# Editing a nanobody against an S4 domain protein

The target is an RNA-binding S4 domain-containing protein from Sphingomonadales.

Target sequence: MRLDLLLCRLRFVKSRSQAQRWIGEGHMRLNGQRALRADCAIKAGDVLTLPVGHAVRVVAIDALPERRGPPAEARAHYRELDARNPAAIAGASETRGPATP

Starting nanobody, numbered sequentially along the chain: QVQLQESGGGLVQAGGSLRLSCAASGTTIENYNNGWYRQAPGKEREFVATIYPGGYINYADSVKGRFTISRDNAKNTVYLQMNSLKPEDTAVYYCAVQPVLDPDDDYWGQGTQVTVSS

The predicted pose of the binder on its target:
Amino acid sequence: MRLDLLLCRLRFVKSRSQAQRWIGEGHMRLNGQRALRADCAIKAGDVLTLPVGHAVRVVAIDALPERRGPPAEARAHYRELDARNPAAIAGASETRGPATP
Amino acid sequence: QVQLQESGGGLVQAGGSLRLSCAASGTTIENYNNGWYRQAPGKEREFVATIYPGGYINYADSVKGRFTISRDNAKNTVYLQMNSLKPEDTAVYYCAVQPVLDPDDDYWGQGTQVTVSS
């Protein structure tokens, strides 16, 4: 499934155009690697890292959605993983640089 | 300064096993994604396995059931146990310590060659 379509169907964004801009910012990861293409192939078992405001969401995709359904349906397709130290990872958008000497 | 030292590569016959190690210094790897990636000649680098800070693990489909990623937090080291090796597993294997948001903070080893003869 295309990454932009998945993000839209799972209600991380409102539209595929918003998904494409978000992917293009270069802060998203698929299985630990930077995801820059909206047509990146996503399968069940993949892990996405999503920047959301000043925080990070790490989500494991358990199933691929067939439609953009209600929020409860969308949440049944993924699990949140514990990102134990998001501040040490990249921090807020204004704080960039090595966090760990 | 974060530094990654890879070891355990080499030449092995098909069906054989290798264990790769990646020792990190300058950071505590438990707080990052720790991954293995590989690049065969003339191909793009591909995902092999990642272990996440909470202990969640995922594998590329091509290696599931044959490869095992693990982490020893006390030794600050990540491992890749590779069993039932095939000629198509031949590549340079890279370990990575990856923050989540900013790819400029990614740390990579220099790579270790794995060659599987038929």

Every structure and binding verdict here comes from computation, not from experiment.

## Step 1

Q: With the starting design as the baseline, is predicted binding up, down or flat after N58->V + D106->E?

A: Down. In CDR2, binder N58 hydrogen-bonds to target N31 and rests against target V47. In CDR3, binder D106 forms a salt bridge with target R29. Valine cannot make that hydrogen bond, while glutamate keeps the charge but reaches further. The variant has no reliable placement on the target, and either edit could be responsible.

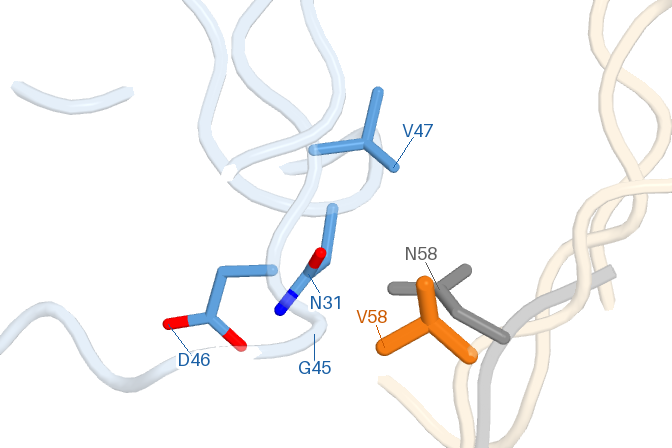
N58->V near target N31 and V47, with the old side chain gray, the new one orange and target residues blue. Only one of the repeated predictions is pictured each time, with dashes for its possible hydrogen bonds; the text counts only contacts that most of the models share.

## Step 2

Q: Is T27->V + D106->H predicted to be affinity-enhancing, affinity-reducing or affinity-neutral?

A: Affinity-reducing. Binder T27, in CDR1, has no consistent target contact. Histidine at binder 106 removes the negative charge that pairs with target R29, making it the likelier cause, though this pair cannot separate the edits. The modelled binding mode becomes uncertain.

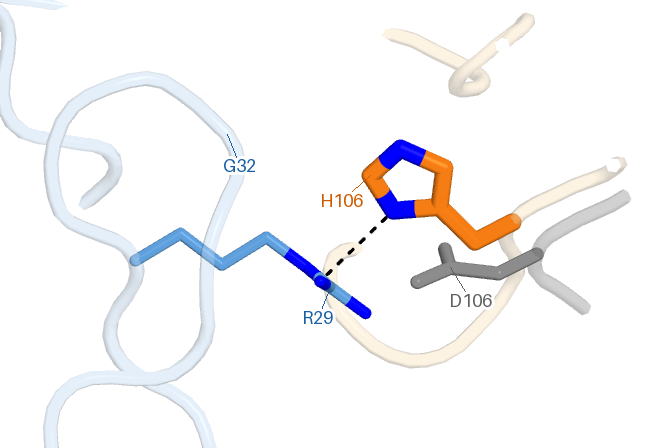
D106->H beside target R29 and G32.

## Step 3

Q: Gain, loss or no change in predicted binding from Y56->I?

A: Loss. Binder Y56, in CDR2, lies across a hydrophobic patch of target V47, A60 and L81. Isoleucine is hydrophobic too, but shorter and branched, and the variant finds no dependable fit. The patch may need the breadth of an aromatic ring.

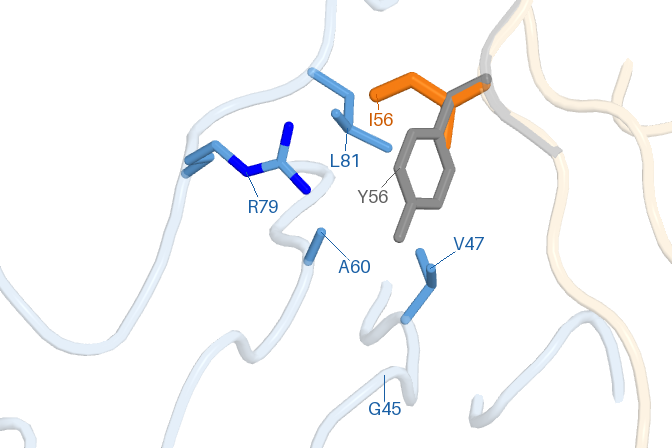
Y56->I laid onto the earlier pose, near target V47, A60 and L81.

## Step 4

Q: Does T50->D + P99->M improve predicted binding, or is it a liability?

A: It's a liability. Binder T50, in CDR2, only grazes target N31, while the backbone of binder P99 hydrogen-bonds to target R29. Aspartate adds a charge that may be hard to accommodate, and replacing proline may loosen CDR3. With no trustworthy complex to inspect, both explanations remain open.

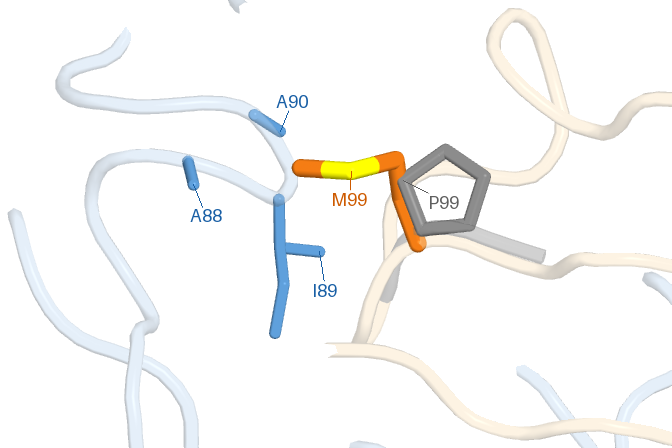
P99->M laid onto the earlier pose, near target A88, I89 and A90.

## Step 5

Q: Is the N58->R + D102->L variant predicted to bind less well than the baseline?

A: Yes, less well. A long, charged arginine replaces the compact binder N58 that fits against target N31 and V47. Leucine replaces binder D102, a CDR3 residue that merely brushes target R29 and A90. The binder's placement is unresolved. Position 58 has more contacts to lose, but neither edit is tested alone.

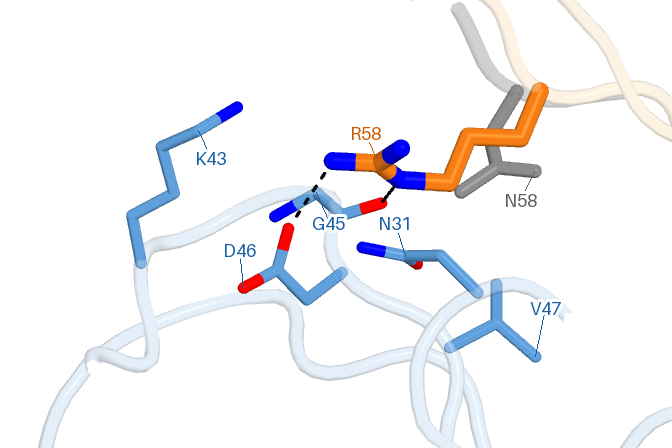
N58->R near target N31, K43, D46 and V47.

## Step 6

Q: Up, down or flat: predicted binding after D106->H alone?

A: Down. Mostly neutral histidine is a poor replacement for the binder aspartate that pairs with target R29, and no convincing complex emerges. This edit could therefore account for step 2 without T27->V.

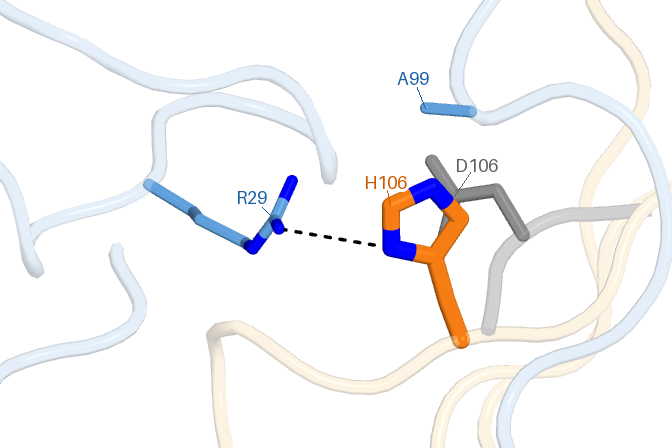
D106->H near target R29 and A99.

## Step 7

Q: How would you categorise the predicted effect of P103->T: affinity-enhancing, affinity-reducing or affinity-neutral?

A: Affinity-reducing. Binder P103, in CDR3, leans on target R34, whereas the threonine variant has no clear binding mode. Proline restricts the backbone, so it may help shape the loop as well as supply a contact.

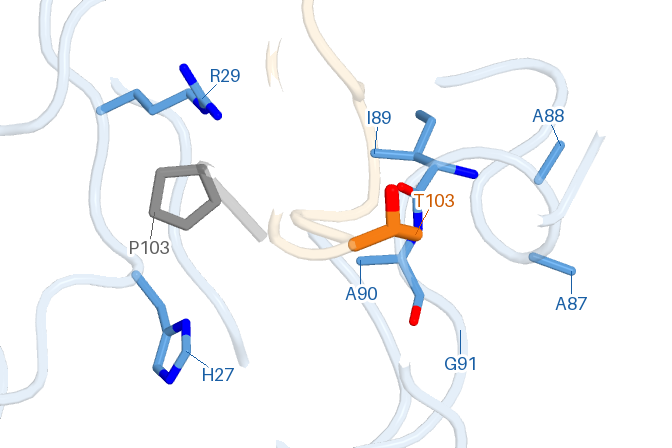
P103->T laid onto the earlier pose, near target H27, R29 and I89.

## Step 8

Q: Does P103->E bring a gain, a loss or no change in predicted binding?

A: A loss. Glutamate could in principle pair with target R34, which binder P103 touches, yet the variant cannot be placed with confidence. Both a neutral and an acidic replacement fare worse, suggesting that proline's shape or rigidity matters.

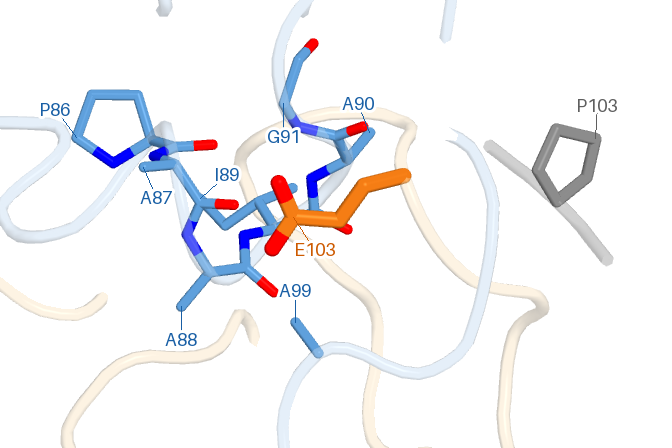
P103->E laid onto the earlier pose, near target residues P86 to G91.

## Step 9

Q: Is T27->I + Y56->I expected to improve binding or to be a liability?

A: It's a liability. Binder T27 has no stable contact to lose, but binder Y56 gives up the ring that covers target V47, A60 and L81. The pose is uncertain, as in step 3, so isoleucine at binder 27 offers no rescue.

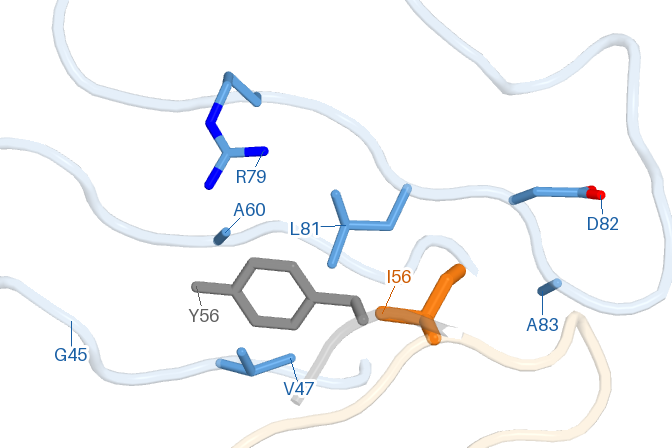
Y56->I near target V47, A60 and L81.

## Step 10

Q: Is the Q98->L + D102->I variant expected to bind less well than the baseline?

A: No, it is predicted to bind better. In CDR3, binder L98 still touches target G32, though without glutamine's hydrogen bond to that backbone. Binder I102 sits against target H27, where aspartate only skimmed target R29 and A90.

The pose shifts. Binder D104 gains a hydrogen bond to target H27 and uses its backbone for another to target R29. Binder P99 trades its hydrogen bond to R29 for side-chain contact, and binder V100 loosens from target V56 and I89. Nonpolar side chains may seat the loop better, but neither edit can be credited alone. Both enter the baseline.

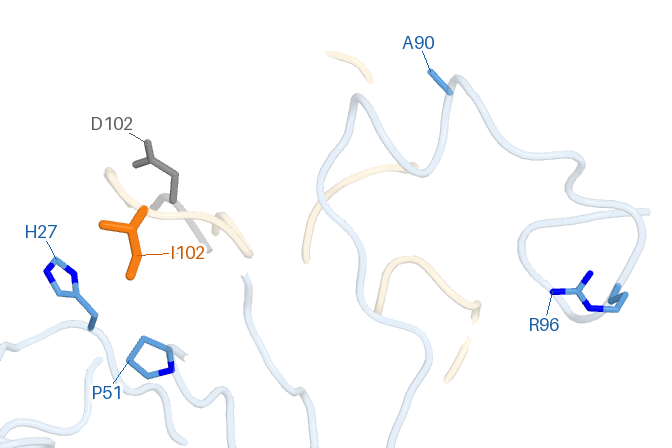
D102->I near target H27 and P51.

## Step 11

Q: Up, down or flat: predicted binding after Y32->V?

A: Flat. Neither tyrosine nor valine at this binder CDR1 position holds a target contact. As the pose moves, binder V100 meets target A83 and binder N58 leaves target V47, with little net effect. The baseline keeps Y32.

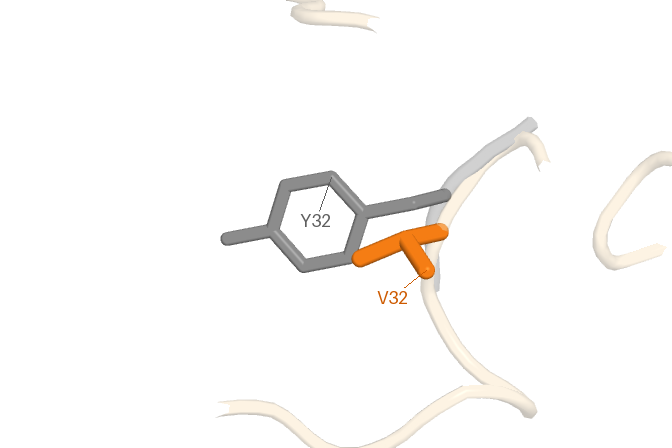
Y32->V with the old binder laid onto the new pose and no target residue close enough to draw.

## Step 12

Q: Is Y56->R predicted to enhance affinity, reduce it or leave it alone?

A: Reduce it, and by a large margin. Arginine puts a flexible, charged side chain where the binder's ring meets the hydrophobic patch around target A60 and L81, and no credible pose remains. Charge probably suits this surface poorly, and nearby target R79 may add repulsion.

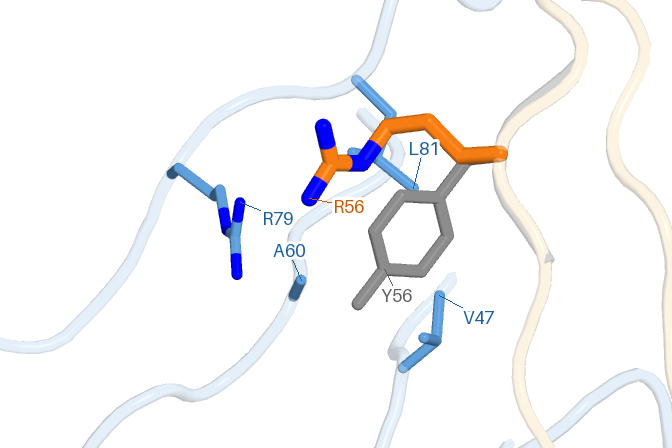
Y56->R laid onto the earlier pose, near target V47, A60, R79 and L81.

## Step 13

Q: Gain, loss or no change in computed binding from V100->L?

A: Gain. In the baseline, binder V100 in CDR3 hardly reaches target V56 and R84. The longer leucine settles against target V56 and A83, plausibly filling space that valine leaves open. Binder P99 loses its contact with target R29, but L100 joins the baseline.

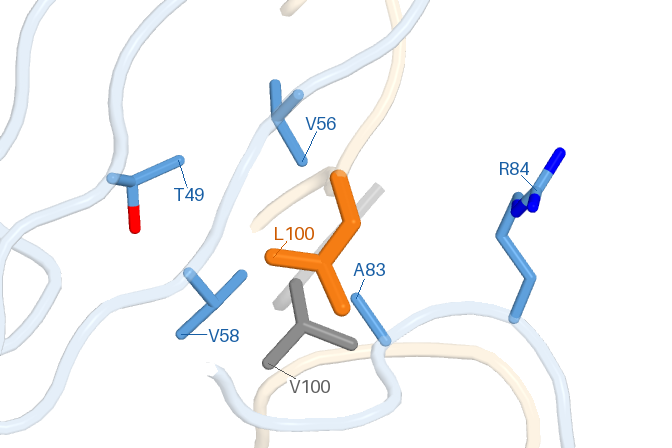
V100->L near target V56, A83 and R84.

## Step 14

Q: Does L98->M improve predicted binding, or is it a liability?

A: Neither; it's neutral. Binder M98 keeps leucine's contact with target G32 and also reaches target R29. The extra contact brings no clear benefit, so the site seems to accept either nonpolar side chain. L98 stays.

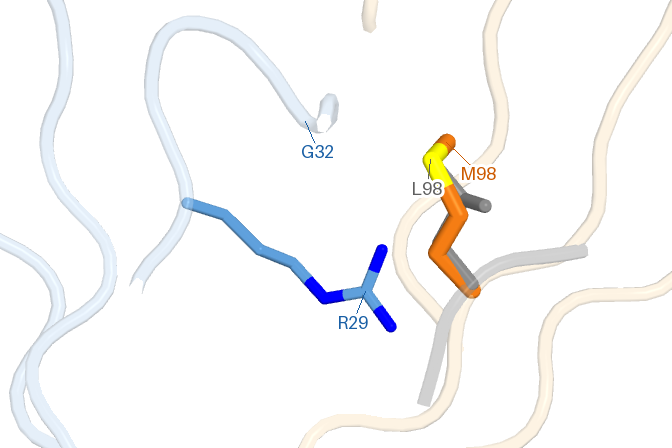
L98->M beside target R29 and G32.

## Step 15

Q: Is the D104->A variant predicted to bind less well than the baseline?

A: No, about as well. Binder D104, in CDR3, hydrogen-bonds to target H27 and forms salt bridges with target R29 and R34. Alanine retains only a backbone hydrogen bond to R34. In the shifted pose, binder N58 bonds to the backbone of target G45 and binder P99 regains target R29, while binder L100 loses target A83. The new contacts may compensate, or exposed salt bridges may be worth little in competition with water. D104 stays.

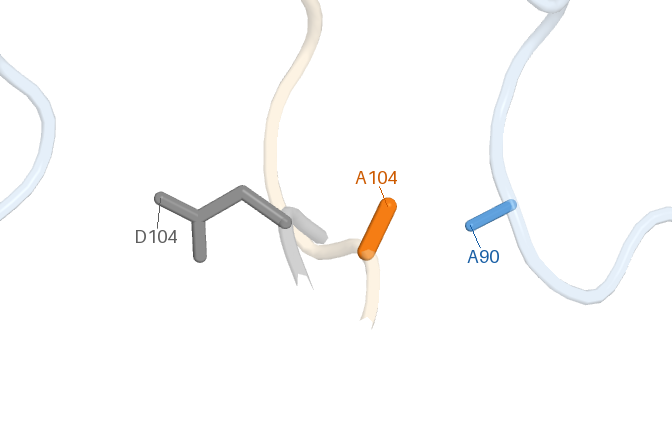
D104->A with the old binder laid onto the new pose, near target A90.

## Step 16

Q: Up, down or flat: predicted binding after N31->S + Y56->I?

A: Down. In CDR1, binder S31 loses asparagine's faint contact with target P86. Binder I56 touches target L81 and D82, where tyrosine covers A60 and L81.

The pose shifts, bringing binder P99 back to target R29 and binder W108 to target Q33. However, binder L100 leaves target A83, and hydrogen bonds break between binder I102 and target H54 and between binder D104 and target H27. Given step 3, losing the ring is the likelier cause, though N31->S may contribute.

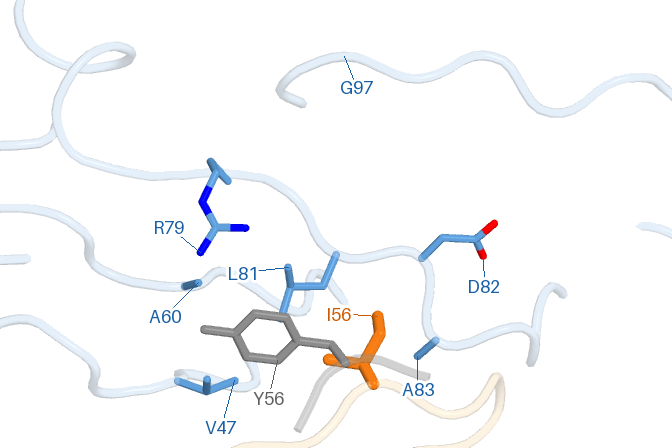
Y56->I near target A60, L81 and D82.

## Step 17

Q: Is L101->R predicted to be affinity-enhancing, affinity-reducing or affinity-neutral?

A: Affinity-enhancing. Binder L101, in CDR3, lightly touches target H54, A55 and V56. Arginine likewise only skirts H54 and V56, and binder L100 loses its contact with target V56. These contacts do not explain the improvement. R101 is carried forward.

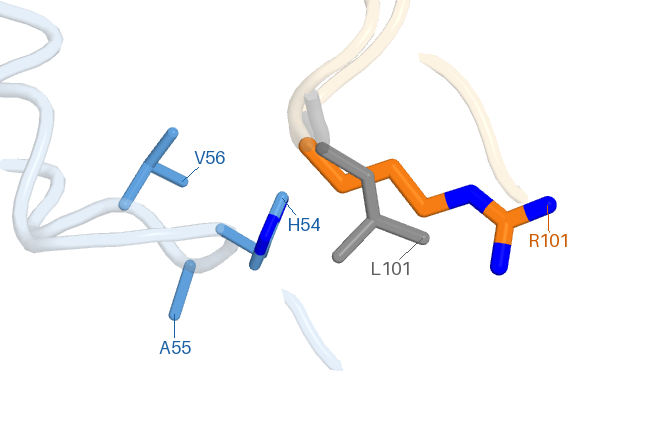
L101->R near target H54, A55 and V56.

## What this target favors

The best design carries Q98->L + V100->L + L101->R + D102->I, all in CDR3. It is predicted to bind far better than the start, with moderate confidence in the modelled interface.

Final sequence: QVQLQESGGGLVQAGGSLRLSCAASGTTIENYNNGWYRQAPGKEREFVATIYPGGYINYADSVKGRFTISRDNAKNTVYLQMNSLKPEDTAVYYCAVLPLRIPDDDYWGQGTQVTVSS

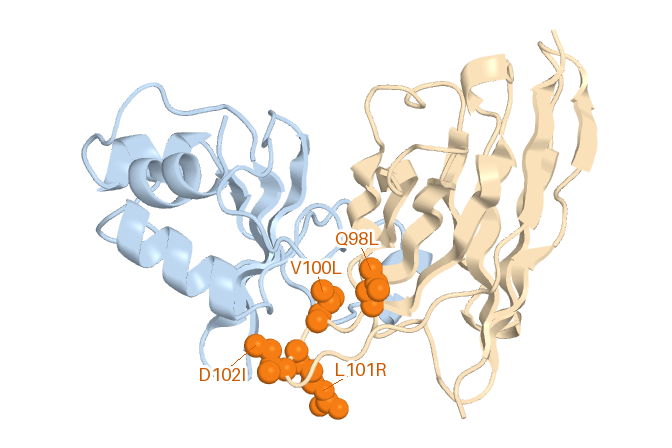
The final complex, with the target pale blue, the binder pale orange and the side chains that differ from the start as orange spheres.

The predictions favor nonpolar CDR3 side chains: leucine or methionine at binder 98 against target G32, leucine at binder 100 against target A83, and isoleucine at binder 102. That isoleucine lies against target H27, P51 and H54, pairing backbones with H54, though its benefit is seen only together with L98. Arginine is preferred to leucine at binder 101 for reasons that remain unclear.

They also favor keeping binder Y56 on the hydrophobic patch at target L81, and binder D106 paired with target R29. Binder D104, despite its salt bridges, can give way to alanine. Binder N58, which hydrogen-bonds to target N31 and G45, looks worth keeping, although it is only changed in paired edits. Binder Y52 covers target V47 and V58, and the binder's framework residues Y37 and F47 hold the loop around target N31, but these positions are untested.

On this computed evidence, avoid isoleucine or arginine at binder 56 and histidine at binder 106. Be wary of replacing binder P103, where both substitutions tried in the starting design are predicted to weaken binding.